The starting design was a 94-residue minibinder directed at a PRC-barrel domain-containing protein from the Parcubacteria group.

Target sequence: MVINLRKLFCLPVYTESGKKLGKVFDLELDVDSHTVVRYLVRSNFLSVKYLLVQSNSIKAIKEDKIIVEDSVEKISSVETSPGMVLEE

Starting binder sequence: SLELAKQYNGIVKVIIARRRNENGNRFLYDFTLYERELENGKFQYLIYLIIVRIYPSGRVTVREKLEEHTEEELEEVLRDLEDYIRVRGLEILN

In silico complex, binder last:
């Protein structure tokens, strides 16, 4: 299955145990391999915190949701800096 | 969109704020939290953000951000709203 970014960014992200984490709002790519290496996930568009989800922690990307390993919540939290102000 | 907001019949909170230190740009933020009662008696919420930027030239742009939330998510959304305002140094006007 192939998915465009607009649809991907609409999909809710859940852990395997069923906890809703939010939505993907950005990606990081390896410019040499042209592959997605991390998914940036936040619980809502106001959140100043987000999760860095490694691509190997993605269990499934379905038409209606994304499933990730339960461990991502414990390891990956990052706080947004003033850089988000530049996007406004 | 404004059409989605029309499906909501209650206003819970309105925050009007401005950004400080703008290099001649002026920014106005309008955060509105809407509610509606679902058939099962639970509430659904819509957080709606309008950002108005007025350039030094006088040109104006408007951005909209909106997201629906369950009543179980409301407490987190309100905390995130406070953090959003704080991180950006916004001055609340109301």
């Amino acid at each position: 299955m192939v998915i465009n970014l607009r649809k991907l960014f609409c999909l809710p992200v859940y852990t395997e145990s069923g906890k809703k984490l939010g939505k993907v709002f950005d990606l990081e790519l390896d410019v040499d391999s042209h592959t997605v290496v991390r998914y940036l996930v936040r619980s809502n568009f106001l959140s100043v915190k987000y999760l860095l989800v490694q691509s190997n922690s993605i269990k499934a990307i379905k038409e209606d949701k994304i499933i990730v390993e339960d461990s991502v919540e414990k390891i990956s939290s990052v706080e947004t800096s003033p850089g988000m102000v530049l996007e406004e | 969109s404004l059409e989605l907001a029309k499906q909501y019949n209650g206003i819970v909170k309105v925050i009007i704020a401005r950004r400080r230190n703008e290099n001649g740009n002026r920014f106005l933020y309008d955060f509105t939290l809407y509610e509606r009662e679902l058939e099962n008696g639970k509430f659904q919420y819509l957080i709606y953000l309008i950002i108005v930027r007025i350039y030094p030239s006088g040109r104006v742009t408007v951005r909209e951000k909106l997201e629906e939330h369950t009543e179980e998510e409301l407490e987190e959304v309100l905390r995130d709203l406070e953090d959003y305002i704080r991180v950006r140094g916004l001055e609340i006007l109301n």

All structures and changes in binding described here were computational predictions, and none was observed experimentally.

The binder met the target with a four-stranded sheet and its second helix. Together these enclosed the target loop running from Ser43 to Val48, with Phe45 lying against the sheet and Leu46 between sheet and helix. Binder arginines and tyrosines gathered around the target's last residue, Glu88, while the helix also formed salt bridges to target Lys20 and Glu79. Each trial altered the best design so far, called the template, and was compared with it.

## Trial 1: Tyr84Phe/Arg86Tyr

In the binder's second helix, Tyr84 packed against target Leu46 and hydrogen-bonded to target Glu88, while Arg86 formed a salt bridge with target Glu79. The variant underperformed badly in silico and could not be placed reliably on the target. Losing the hydroxyl, the positive charge or both may have been responsible.

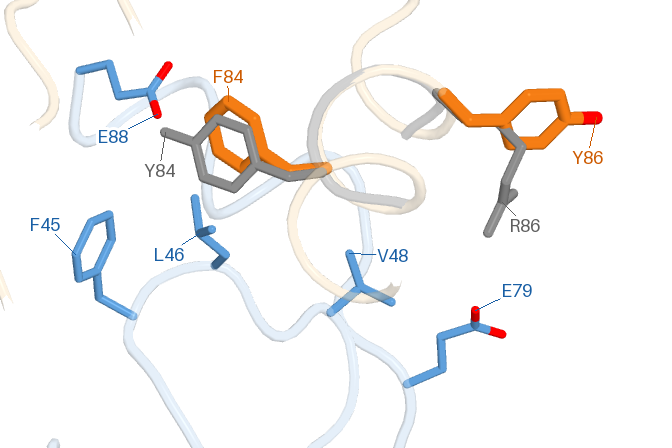
Tyr84Phe/Arg86Tyr overlaid on the template's pose, with old side chains in gray, new ones in orange and target residues, including Leu46, Glu79 and Glu88, in blue. Here and below, any dashes link polar atoms that lie close in one sampled model; some don't hold up in repeat predictions, and the text doesn't count them.

## Trial 2: Arg19Asn

Arg19, on the binder's first strand, made a salt bridge to target Glu88. With asparagine there, the design was expected to be a much weaker binder, and no dependable pose emerged. A short, neutral amide probably could not replace arginine's reach and charge.

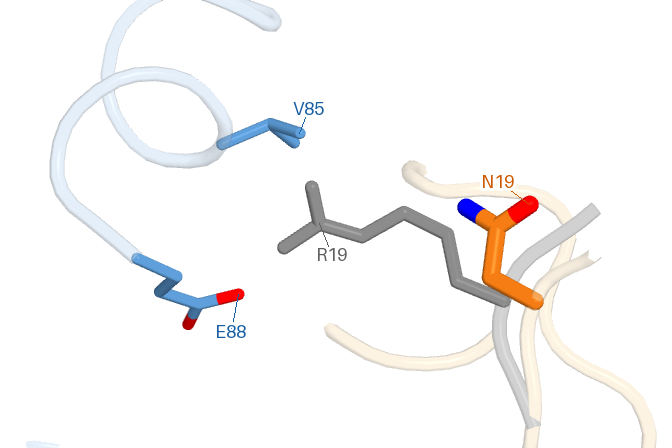
Arg19Asn overlaid on the template's pose, near target Val85 and Glu88.

## Trial 3: Ile47Ala/Leu66Ser

Ile47, on the binder's third strand, lay against target Phe45 and Leu46, whereas Leu66, on the fourth, only grazed Phe45. This pair outperformed the template in silico and was carried forward. Ala47 still touched Phe45 but no longer Leu46, Ser66 remained marginal, and binder Phe27 gained contact with target Glu88. Smaller side chains may have let the loop settle more comfortably, although neither change was tested alone.

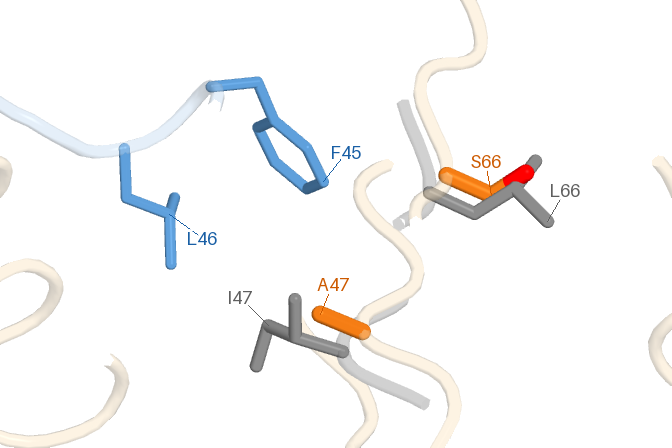
Ile47Ala/Leu66Ser beside target Phe45 and Leu46.

## Trial 4: Phe27Arg/Asp83Asn

The binder's Phe27, on the second strand, now rested on target Glu88, and its Asp83, in the second helix, on target Val48. Weaker binding was predicted for the variant. Asn83 kept its contact, and Arg27 hydrogen-bonded to the backbone of target Leu86 and Glu88. However, binder Tyr29 stopped packing on Glu88, and binder Lys65 came close to the like-charged target Arg42. These costs may have outweighed the new bonds.

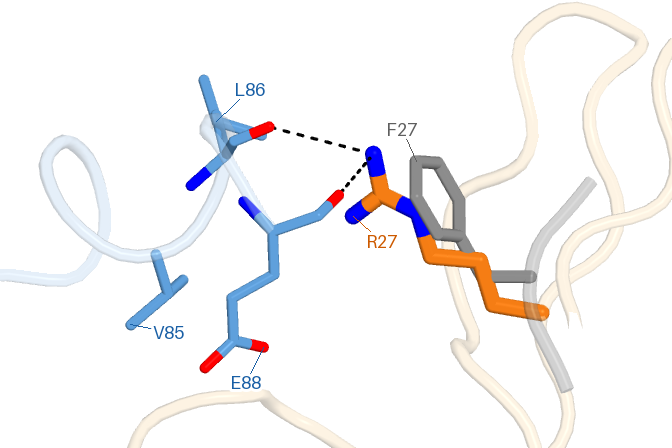
Phe27Arg with target Val85, Leu86 and Glu88.

## Trial 5: Asp80Asn/Leu81Arg

These neighbors in the binder's second helix both packed against target Leu46. Asp80 also lay against target Asn44 and Ser47 and hydrogen-bonded to them. The double change underperformed by a wide margin in silico, leaving the pose uncertain. A charged arginine beside the nonpolar Leu46 was a plausible cause, but its effect could not be separated from that of Asn80.

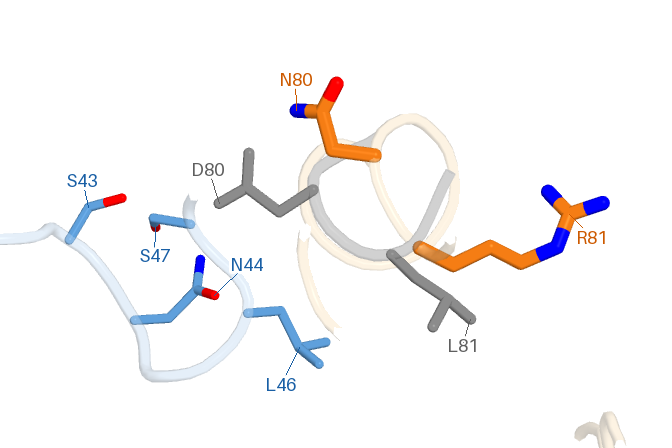
Asp80Asn/Leu81Arg overlaid on the template's pose, beside target Asn44, Leu46 and Ser47.

## Trial 6: Tyr29Ser/Arg88Trp

Both binder residues packed on target Glu88, Tyr29 adding a hydrogen bond from the second strand and Arg88 a salt bridge from the helix. Arg88 also touched target Val85. The resulting design was expected to be a weaker binder. Its pose shifted, with Trp88 against target Met84, Val85 and Leu86, and Ser29 only brushing Leu86. Binder Tyr84 also lost its hydrogen bond to Glu88. The new nonpolar packing apparently did not repay the loss of the glutamate's polar partners.

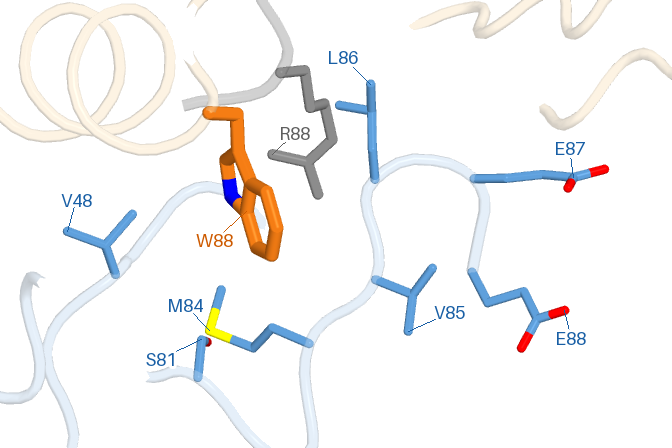
Arg88Trp among target Met84, Val85, Leu86 and Glu88.

## Trial 7: Val77Phe/Arg86Lys

In the template's second helix, Val77 made glancing contact with target Asn44 and Leu46, and Arg86 now only skimmed target Glu79. Predicted binding fell sharply with these changes, and the model found no convincing arrangement. Since lysine preserved the charge, crowding by the phenyl ring seemed the likelier cause, though the pair could not establish this.

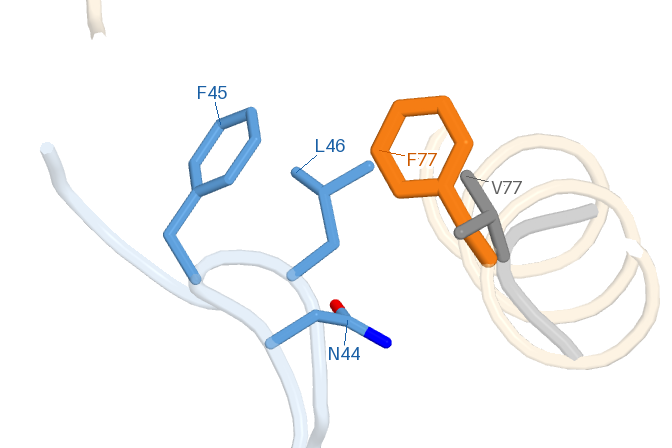
Val77Phe near target Asn44, Phe45 and Leu46.

## Trial 8: Leu81Ala

This change shortened the binder's helical Leu81, which packed against target Leu46. The variant underperformed in silico. Ala81 hardly reached Leu46, suggesting that the larger hydrocarbon side chain had been useful for burying the target leucine.

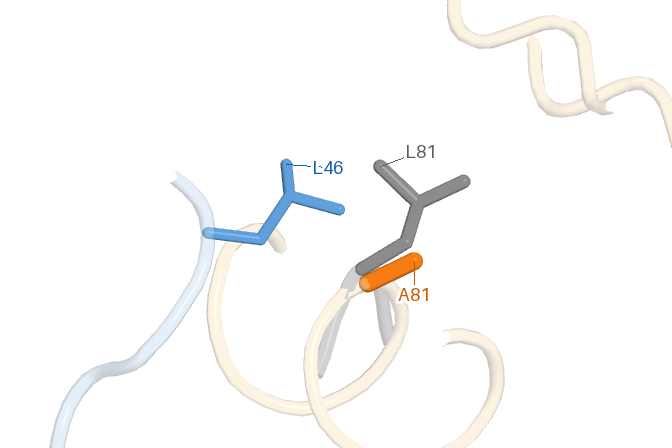
Leu81Ala opposite target Leu46.

## Trial 9: Val77Met

Binder Val77, at the fringe of target Asn44 and Leu46, was now changed alone. Methionine gave what was expected to be a far weaker binder, with no trustworthy pose. Both larger residues tried here had thus accompanied a steep decline, pointing to limited room beside the loop or within the binder itself.

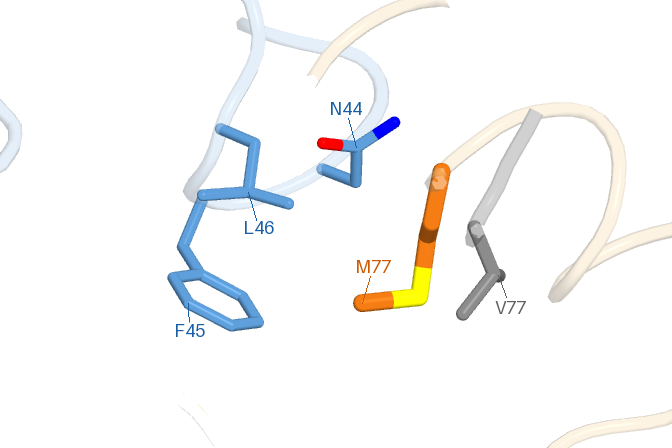
Val77Met near target Asn44, Phe45 and Leu46.

## Trial 10: Glu67Gln

From the binder's fourth strand, Glu67 packed against target Asn44 and Phe45 and hydrogen-bonded to the Phe45 backbone. In silico, the glutamine variant underperformed severely, and its position on the target was unresolved. The two side chains are nearly the same size, so the carboxylate probably mattered, through its charge or its strength as a hydrogen-bond acceptor.

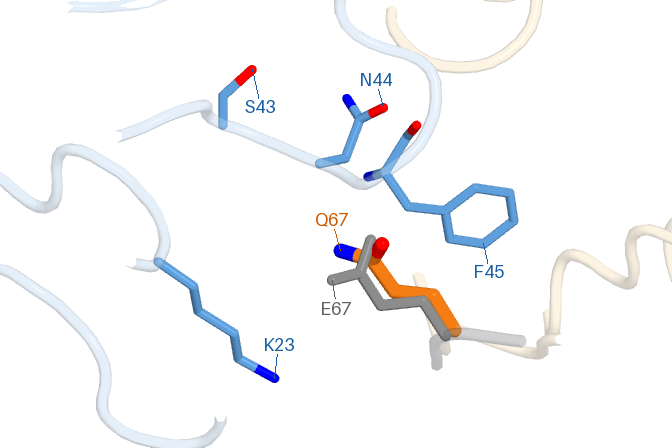
Glu67Gln overlaid on the template's pose, with target Lys23, Asn44 and Phe45.

## Trial 11: Arg53Lys/Glu67Ala

Arg53, on the template's third strand, hydrogen-bonded to the backbone of target Glu88, while Glu67 held the loop at target Asn44 and Phe45. Much weaker binding was predicted when both were replaced, and no reliable complex was obtained. This agreed with a need for the carboxylate at position 67, although Lys53 may have contributed.

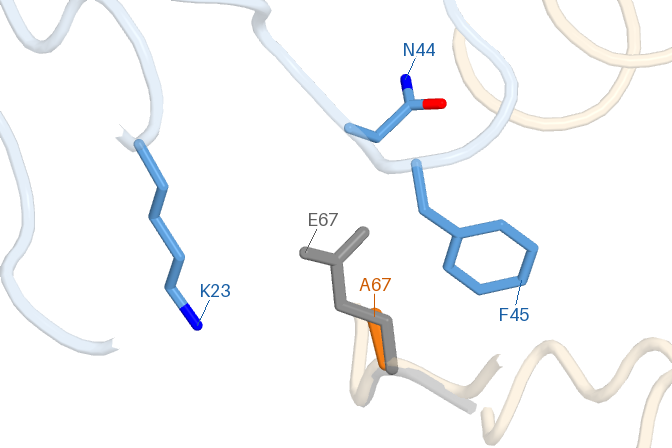
Glu67Ala overlaid on the template's pose, with target Lys23, Asn44 and Phe45.

## Trial 12: Tyr84Leu

Binder Tyr84 linked two parts of the target, packing on Leu46 and hydrogen-bonding to Glu88. Leucine in its place underperformed heavily in silico and left the binding mode in doubt. Like the phenylalanine of trial 1, it was hydrophobic but lacked a hydroxyl, suggesting that nonpolar bulk was not enough here.

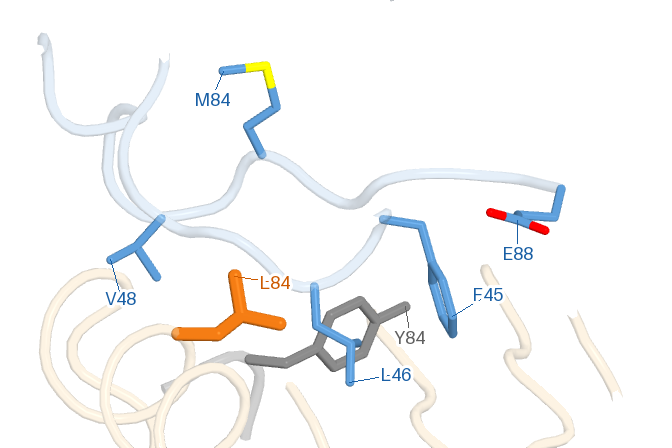
Tyr84Leu with target Leu46, Val48 and Glu88.

## Trial 13: Glu39Pro/Lys65Met

Glu39 sat in a binder loop without lasting target contact, and Lys65, on the fourth strand, leaned on target Phe45. The variant performed about as well as the template in silico and was not adopted. Pro39 stayed clear of the interface, and Met65 preserved the Phe45 contact. That packing probably relied on the lysine's hydrocarbon stem, which methionine could imitate.

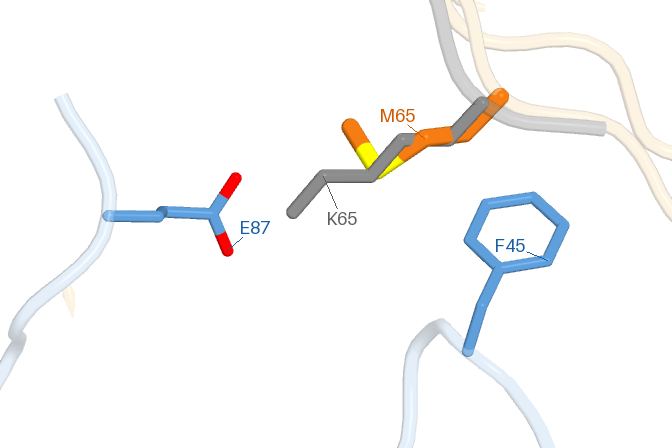
Lys65Met near target Phe45 and Glu87.

## Trial 14: Leu49Asn

Leu49, on the binder's third strand, formed part of the surface beneath target Phe45. The asparagine variant was expected to be a much weaker binder and had no well-defined pose. A polar amide was probably a poor partner for the aromatic ring, and it may also have destabilized the strand.

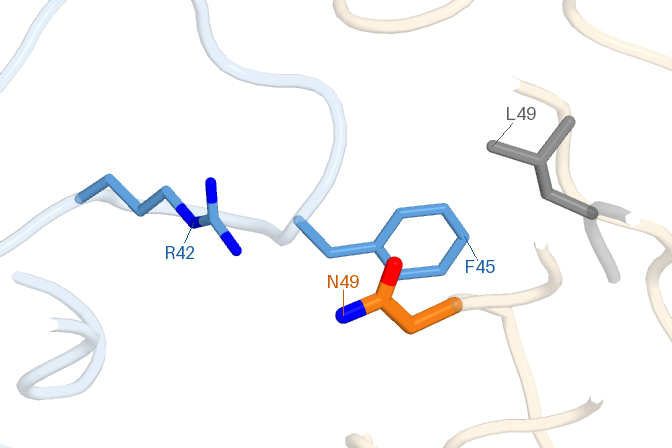
Leu49Asn overlaid on the template's pose, near target Arg42 and Phe45.

## Trial 15: Arg53Val/Val87Ala

Binder Arg53 bonded to the backbone of target Glu88, and binder Val87, in the second helix, packed on target Val48. Shortening both gave a design that underperformed in silico. It adopted a different pose in which neither new residue held a steady target contact. Either lost interaction could have helped to fix the original orientation.

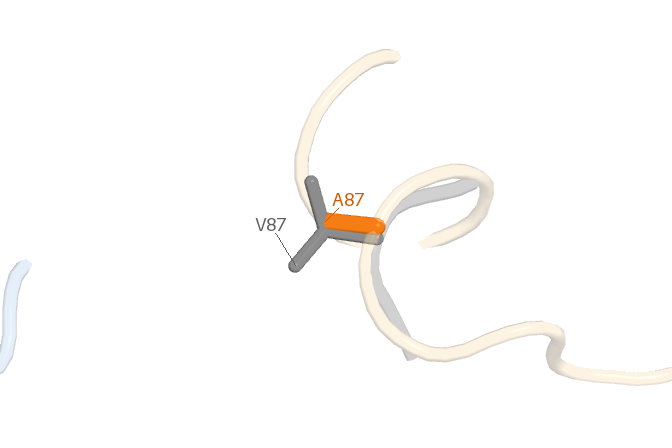
Val87Ala with the old binder overlaid on the new pose, where no target residue is close enough to be drawn.

## Trial 16: Asp80Gly

This change removed the helical side chain that contacted target Asn44, Leu46 and Ser47 and hydrogen-bonded to the two polar residues. Predicted binding was essentially unchanged, and the template was retained. Gly80 only brushed those residues, but binder Glu76 gained packing on target Ser43 and a backbone hydrogen bond to Asn44, against which binder Val77 now also packed. A closer approach by the helix may have offset the loss.

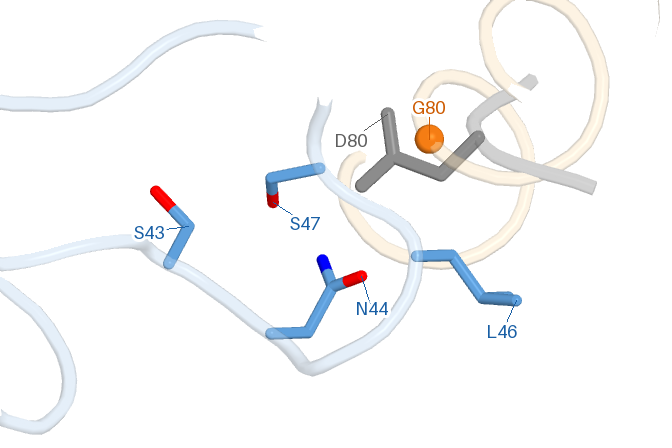
Asp80Gly beside target Ser43, Asn44, Leu46 and Ser47.

## Trial 17: Asp80Ser

Binder Asp80, with its contacts to target Asn44, Leu46 and Ser47, was next replaced by serine. This design was expected to be a stronger binder and became the template. Ser80 kept the hydrogen bond to Asn44 and the packing on Leu46, although the Ser47 contact disappeared and binder Phe27 left target Glu88. Serine plausibly offered a polar bond that glycine could not, without the cost of partly burying aspartate's charge.

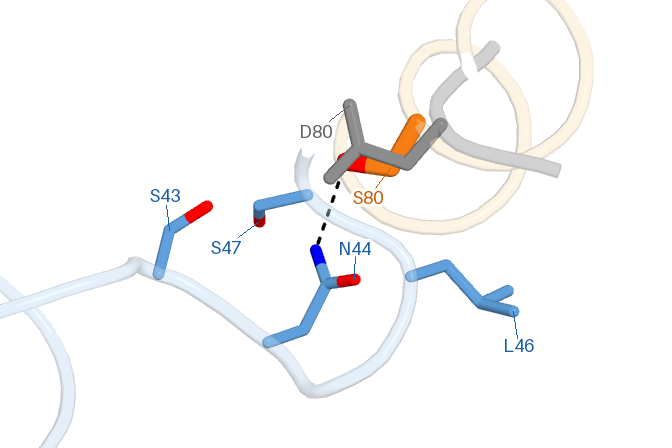
Asp80Ser beside target Ser43, Asn44, Leu46 and Ser47.

## Trial 18: Tyr29Ser/Glu76Trp

In the new template, Tyr29 of the sheet only lightly touched target Glu88, and Glu76 of the helix grazed target Ser43 and Asn44. The pair underperformed markedly in silico. Ser29 had no stable target contact, while Trp76 packed on Ser43. These small contact differences did not explain so large a decline. Tyr29Ser had also accompanied weaker predicted binding in trial 6, but was never tested alone.

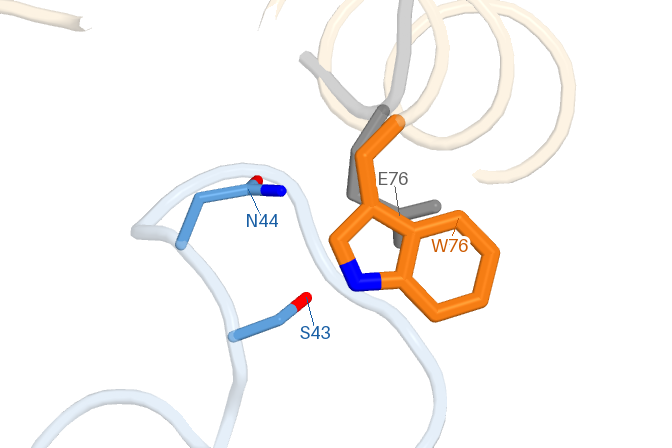
Glu76Trp next to target Ser43 and Asn44.

## The resulting design

The best design overall came from trial 17 and carried Ile47Ala/Leu66Ser/Asp80Ser. It far outperformed the starting design in silico, and its interface was predicted with confidence.

Final binder sequence: SLELAKQYNGIVKVIIARRRNENGNRFLYDFTLYERELENGKFQYLAYLIIVRIYPSGRVTVREKSEEHTEEELEEVLRSLEDYIRVRGLEILN

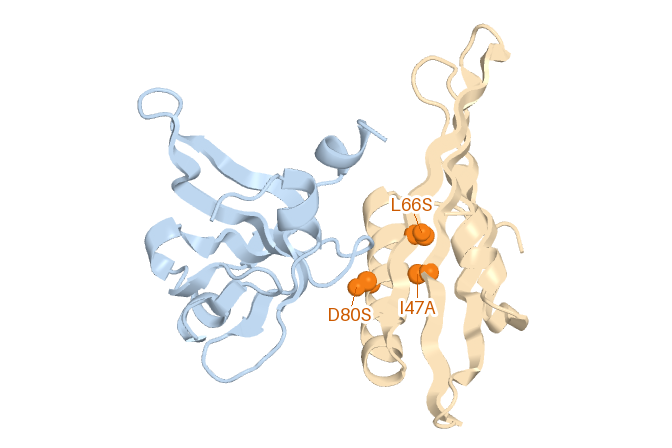
The whole final complex, with the target in pale blue, the binder in pale orange and side chains that differ from the start as orange spheres.

## What the target asks of a binder

The predictions favored a close-fitting, largely nonpolar cradle for target Phe45 and Leu46. Binder Ala47, Leu49 and the stem of Lys65 met the phenylalanine, while Phe31, Leu81 and Tyr84 surrounded the leucine. Leucine was preferred at positions 49 and 81, whereas methionine appeared acceptable at 65. Around this core, the model favored glutamate at 67, a small hydrogen-bonding serine at 80 and a compact valine at 77. Binder Asp83 and Val87 covered target Val48.

Target Glu88 appeared to call for positive charges and hydrogen-bond donors, supplied in the final complex by binder Arg88 and Tyr84. Arg19 also seemed worth keeping, given its result in the starting design, although it was not among the final contacts. Salt bridges from binder Glu73 to target Lys20 and from binder Arg86 to target Glu79 completed the interface, but their individual value was not established.

The predictions argued against enlarging position 77, making 49 polar, shrinking 81, neutralizing 67 or stripping Glu88 of its polar partners. Added contacts from large side chains did not ensure stronger predicted binding, and the changes that were kept all made side chains smaller near the target loop.